# Side-chain replacements in a nanobody against a Pediococcus DUF2969 protein

The target was a DUF2969 domain-containing protein from Pediococcus.

Target sequence: MSRKEKKFAIEVKETNNNGTTVNEVYVNQRMIGQISQVNDKNWVASNQSGEMRVKSIDEGIQWIIAEFNLHSL

Starting nanobody, numbered sequentially along the chain: EVQLVESGGGVVQPGGSLRLSCAASGFTVSDYAIYWYRQAAGIERELIARILSSGSIKYVDSVKGRFTISRDNSENTMYLQMNSLRAEDTGLYYCAALIINLVAGNYDEYWGQGTLVTVSS

All structures and outcomes described here were computed, and none was confirmed by experiment.

## The CDR loops along the target's strand and helix

Given Y32Q and A104T in the first trial, the nanobody was predicted to bind worse than the starting design, which remained the incumbent. Tyr32 in CDR1 had only grazed target Gln62, and Ala104 in CDR3 had made no lasting contact. The variant could not be placed reliably on the target, a result that such sparse contacts did not explain.

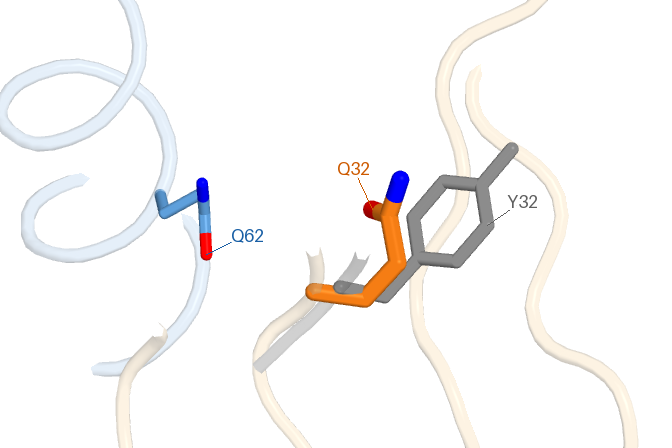
Y32Q beside target Gln62, with the old side chain in gray, the new in orange and the target in blue. The close-ups each come from a single predicted structure, whose polar contacts are dashed; the discussion ignores those that don't recur across predictions.

The predicted interaction benefited from D108E, and this variant became the incumbent. In CDR3, Asp108 had lain against target Lys4 and Lys7 and formed a salt bridge with Lys4. Glutamate preserved these contacts, while binder Leu52 gained packing against target Trp63. The extra methylene may have let the carboxylate meet the lysines more comfortably, although the local contacts showed no difference.

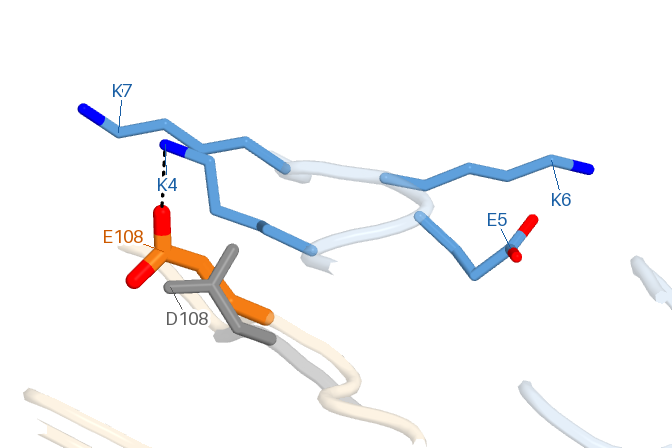
D108E with target Lys4, Glu5, Lys6 and Lys7.

The outcome of L52F with I100K was a large loss of predicted binding, and both were discarded. Leu52 in CDR2 had rested on target Trp63, and Ile100 in CDR3 on Gln62 and Ile65 of the same target helix. No dependable complex emerged for the variant. A charge facing nonpolar Ile65 or a bulky ring crowding Trp63 could each have been responsible.

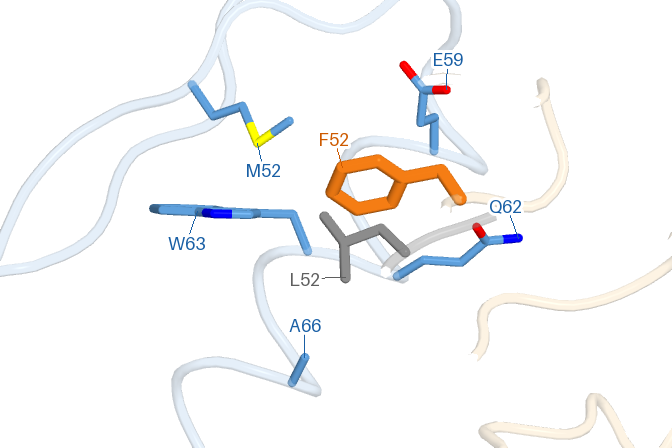
L52F among target Met52, Glu59, Gln62, Trp63 and Ala66.

By the model's reckoning, the variant carrying A33K and Y107N was a far weaker binder than the incumbent. Binder Ala33 had made a backbone hydrogen bond to target Gln62. Binder Tyr107 had paired with the backbone of target Phe8 and laid its ring against target Phe8, Ile10, Val27, Ile65 and Asn69. The variant found no convincing position, so the effect of a long, charged side chain beside the helix could not be separated from that of a polar amide at a largely nonpolar patch.

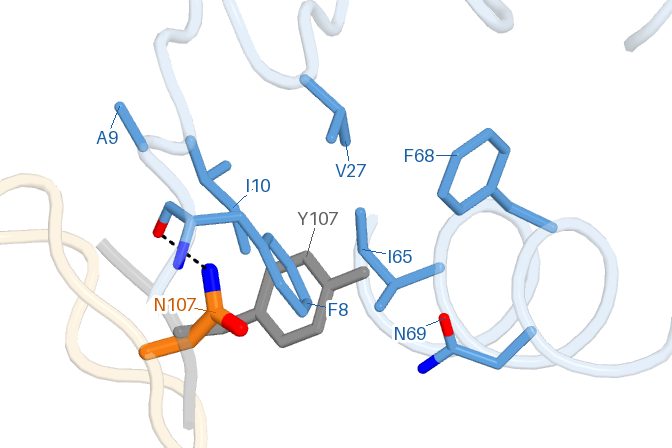
Y107N with nearby target residues, including Phe8, Ile10, Val27 and Ile65.

If given A33Y and E109D, the binder was expected to bind worse, and neither was kept. Its Tyr33 reached target Ala66, but the backbone hydrogen bonds from binder positions 31, 33 and 53 to target Gln62 disappeared. In CDR3, Asp109 retained the bonds to target Asn69 and the Glu5 backbone while losing the backbone pairing with target Lys6. The large ring may have displaced the loops around Gln62, though either replacement could have contributed.

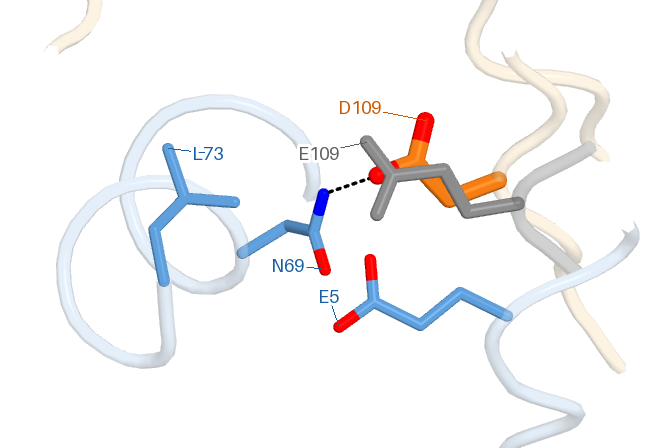
E109D with target Glu5, Asn69 and Leu73.

## The rim of the interface in CDR2 and CDR3

The modelled interaction was essentially unaffected by S56F, and the incumbent stood. Ser56 in CDR2 had scarcely reached target Met52, whereas phenylalanine packed against it. Aromatic rings generally pair well with methionine, but this contact was perhaps too peripheral to matter.

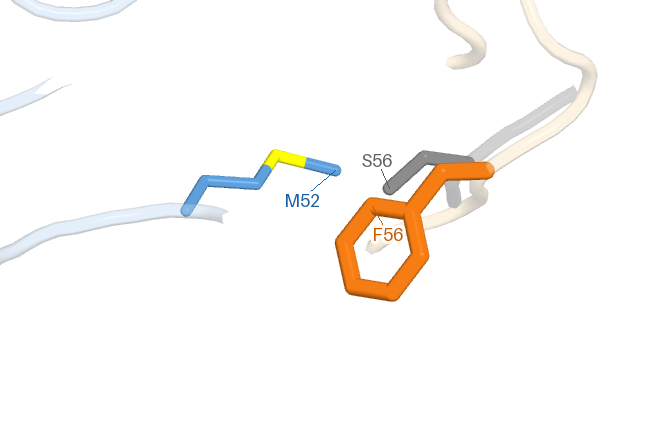
S56F next to target Met52.

The result of N101L was a large loss of computed binding, so asparagine stayed. Asn101 in CDR3 had merely brushed target Ile10, yet the leucine variant had no reliable placement. Direct contacts did not account for this, which suggested a role for the residue in shaping the loop.

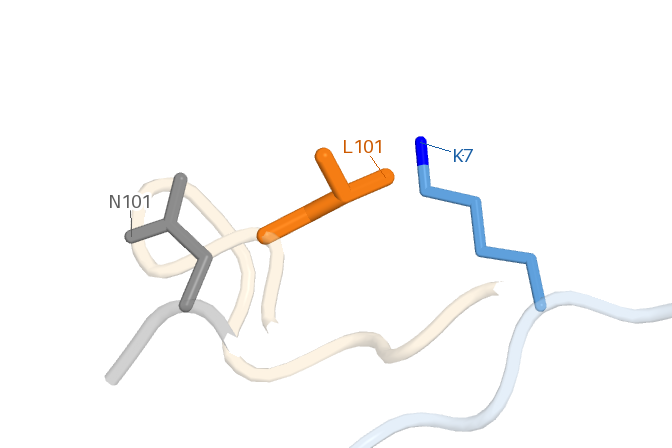
N101L, laid onto the earlier design's pose, with target Lys7.

The model rated the N101D variant about as good a binder as the incumbent, which was retained. Binder Asp101 touched target Ile10 as lightly as asparagine had, and framework Trp111 gained packing against target Arg3. Aspartate closely matches asparagine in size and can accept similar hydrogen bonds, so it may have supported the same loop shape.

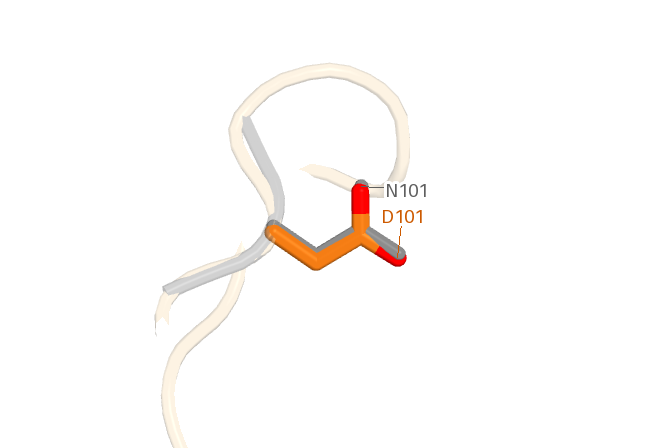
N101D, with no target residue near enough to be drawn.

Given N101I, the nanobody was predicted to bind far worse, and the replacement was dropped. Where binder Asn101 had made glancing contact with target Ile10, isoleucine left the whole complex uncertain. Together with the leucine and aspartate results, this implied that the position preferred a short polar side chain to an aliphatic one.

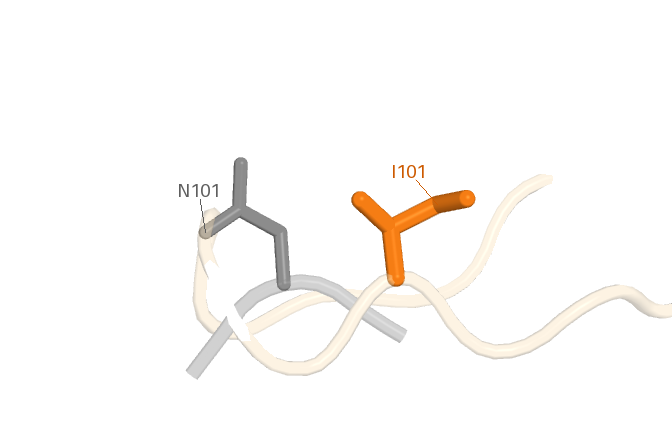
N101I, with no target residue within drawing range.

## Contacts around target Gln62, Phe8 and Ile10

The computed interaction benefited from A33P with S53N, and both joined Glu108 in the incumbent. Binder Ala33 and Ser53 had been hydrogen-bonded to target Gln62. Pro33 instead packed against target Gln62 and Ala66, while Asn53 leaned on Gln62 and bonded to target Asp58. In the framework, Gln113 gained a bond to the backbone of target Met1, although Arg45 approached the like-charged target Arg3. Proline may have offered a compact, rigid surface and asparagine a longer polar reach, but neither was tested alone.

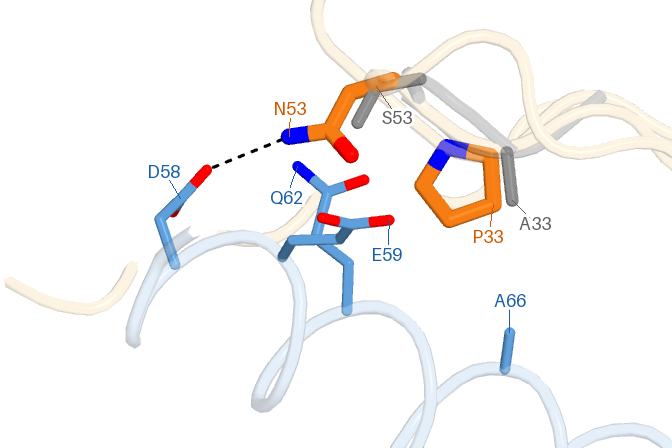
S53N and A33P with target Asp58, Glu59, Gln62 and Ala66.

The outcome of P33Q with Y107F was a loss of predicted binding, leaving the incumbent unchanged. Binder Gln33 only skimmed the helix on which proline had packed. Binder Phe107 kept the tyrosine's contacts and added target Phe68 and Asn69, but framework Tyr35 lost its bond to the backbone of target Ala66, and framework Tyr37 left target Leu73. A looser fit along the helix may have outweighed the added packing.

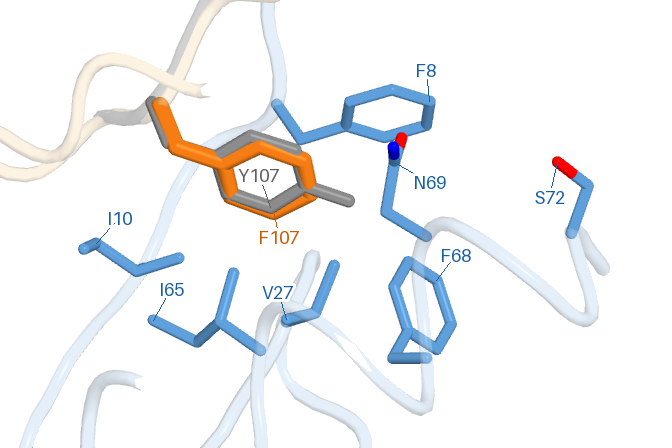
Y107F amid target residues including Phe8, Ile65, Phe68 and Asn69.

By the model's estimate, the Y107W variant was a weaker binder than the incumbent and was set aside. Tryptophan preserved the tyrosine's backbone pairing and packing and also reached target Phe68. Binder Leu52 gained contact with target Met52, while binder Gln113 lost its bond to target Met1. This single replacement suggested that more aromatic bulk here was a liability, perhaps because it shifted the binder's seating.

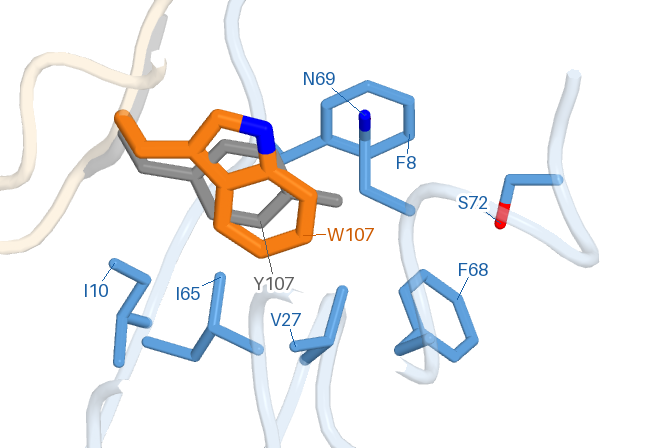
Y107W amid target residues including Phe8, Ile10, Val27 and Phe68.

If given N101Y, the binder was expected to bind worse, and asparagine was again kept. Its Tyr101 made no persistent target contact. Binder Leu98 and Leu102 parted from target Ile65 and Ile10, respectively, and binder Asn53 lost its bond to target Asp58. These indirect losses fitted the idea that position 101 helped to arrange its neighbours.

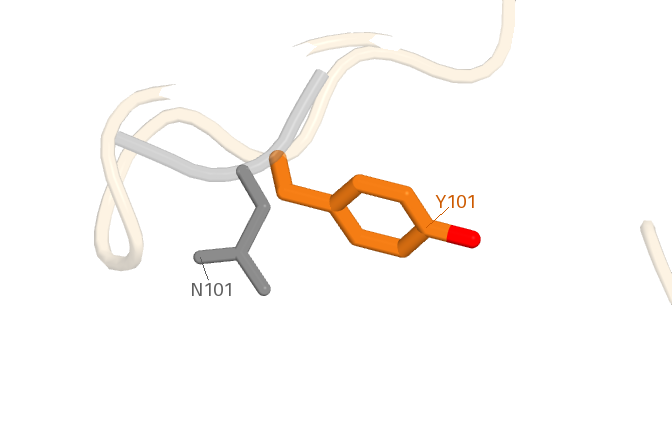
N101Y, with no target residue close enough to appear.

The predicted interaction was largely unaffected by L102I with E108D, and the pair was not adopted. Binder Ile102 stayed on target Ile10 but exchanged target Ile61 for Val12. Binder Asp108 still met target Lys7 but lost the packing and salt bridge with target Lys4. Since glutamate had earlier outperformed aspartate, either isoleucine compensated or the longer acid mattered less in this background.

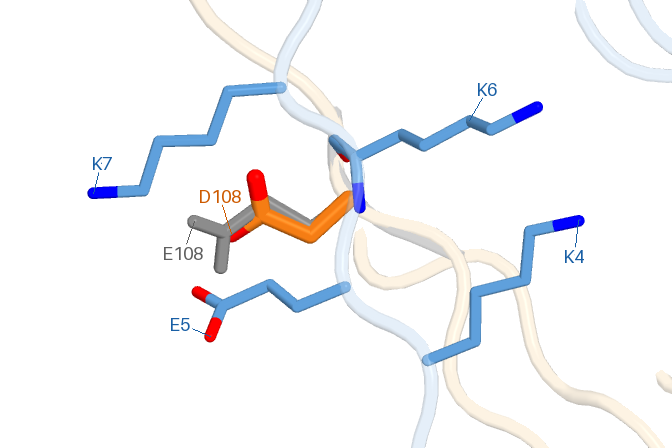
E108D with target Lys4, Glu5, Lys6 and Lys7.

Combining I100L and N106I brought a large loss of modelled binding, and both were rejected. Binder Leu100 still packed against target Gln62 and Ile65, but binder Ile106 only grazed the strand where asparagine had rested on target Lys7. Binder Pro33 and Leu52 lost their packing on target Gln62 and Trp63, respectively, and binder Asn53 switched its hydrogen bond from target Asp58 to Gln62. New contacts with target Leu70 and Leu73 suggested that the binder had shifted along the helix.

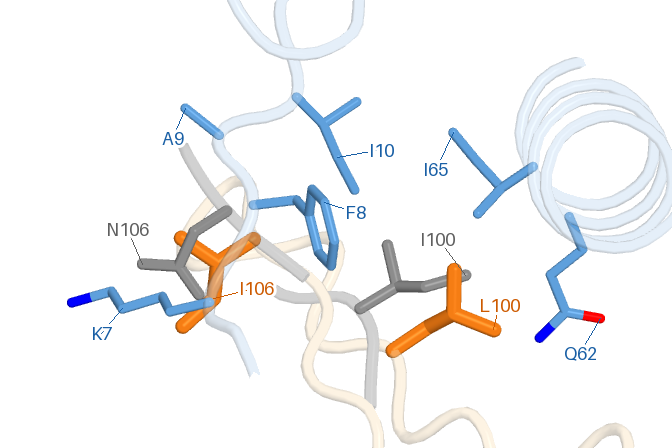
I100L and N106I with target Lys7 through Ile10, Gln62 and Ile65.

By the model's reckoning, the L102V and G105I variant was a much weaker binder than the incumbent. Binder Leu102 had spanned target Ile10 and Ile61, and binder Gly105 had paired with the Ile10 backbone. The variant could not be positioned with confidence. Valine may have been too short, or a branched side chain may have prevented a backbone conformation open to glycine.

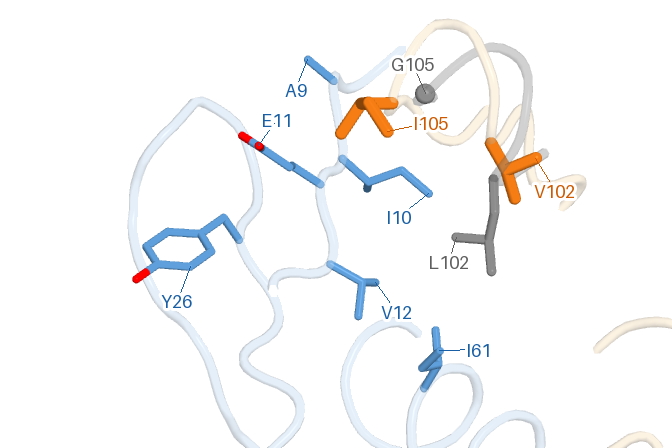
L102V and G105I, laid onto the earlier design's pose, with target residues including Ile10, Val12 and Ile61.

Given D31E and Y107P, the nanobody was predicted to bind far worse, and the incumbent stood. Its Asp31 and Tyr107 had made backbone hydrogen bonds to target Gln62 and Phe8, respectively, whereas the variant yielded no trustworthy complex. Proline lacks an amide hydrogen and fits poorly in paired strands, a plausible cause, although D31E could not be excluded.

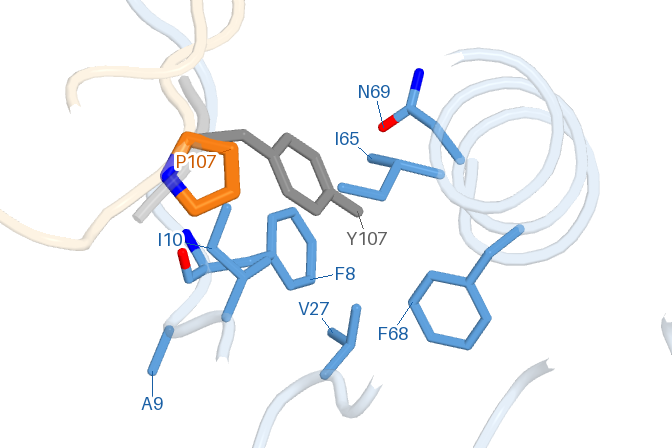
Y107P, laid onto the earlier design's pose, with target residues including Phe8, Ala9 and Ile10.

The predicted interaction benefited from Y32Q with Y107G, and both were carried forward. Binder Gln32, like the tyrosine before it, only brushed target Gln62. Binder Gly107 gave up the ring's packing but kept the backbone bond to target Phe8, against which binder Leu98 now packed. Binder Tyr35 gained a bond to target Asn69 and binder Leu52 met target Gln62, while binder Tyr37 left target Leu73. Removing the ring may have let neighbouring residues settle closer, but the two replacements were not separated.

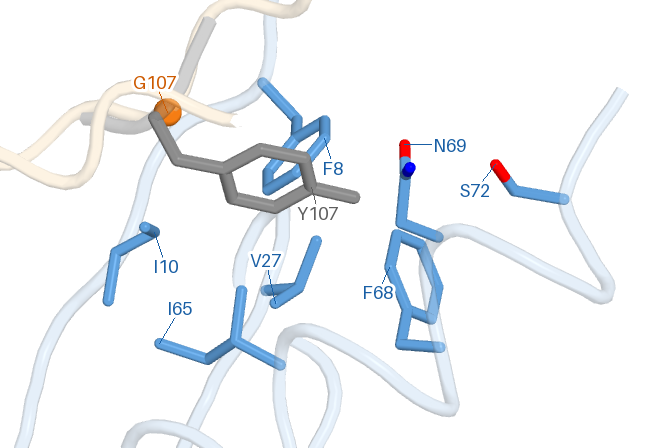
Y107G amid target residues including Phe8, Ile10, Ile65 and Asn69.

## The interface as a whole

The best design carried Y32Q, A33P, S53N, Y107G and D108E. Its predicted binding was far better than that of the starting nanobody, and its interface was modelled with moderate confidence.

Final sequence: EVQLVESGGGVVQPGGSLRLSCAASGFTVSDQPIYWYRQAAGIERELIARILNSGSIKYVDSVKGRFTISRDNSENTMYLQMNSLRAEDTGLYYCAALIINLVAGNGEEYWGQGTLVTVSS

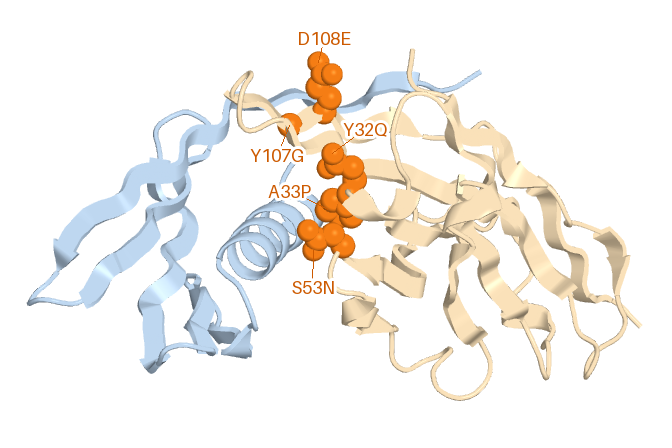
The final complex, with the target in pale blue, the binder in pale orange and the side chains that differ from the start as orange spheres.

The predictions favored a binder that paired backbone to backbone with the target's N-terminal strand through Gly105, Gly107, Glu109 and Trp111. Acidic side chains suited this lysine-rich stretch, with binder Glu108 bridging to target Lys4 and Lys7, and binder Glu109 to target Lys6. The binder's aliphatic Leu98, Ile100 and Leu102 covered the nonpolar surface formed by target Phe8, Ile10, Ile61 and Ile65.

Along the helix, the favored arrangement surrounded target Gln62 with the binder's compact Pro33, nonpolar Leu52 and backbone hydrogen bonds from Asp31 and Asn53. Binder Tyr35 and Ser54 added hydrogen bonds, and basic Arg50 and Lys58 in CDR2 paired with target Glu67. Binder position 101 fared best with asparagine or aspartate, despite hardly touching the target.

The clearest things to avoid in the binder were aliphatic or aromatic residues at 101 and tryptophan at 107. On the less certain evidence of paired replacements, the predictions also disfavored long or bulky side chains at 33, lysine at 100, isoleucine at 105 or 106, and proline or asparagine at 107.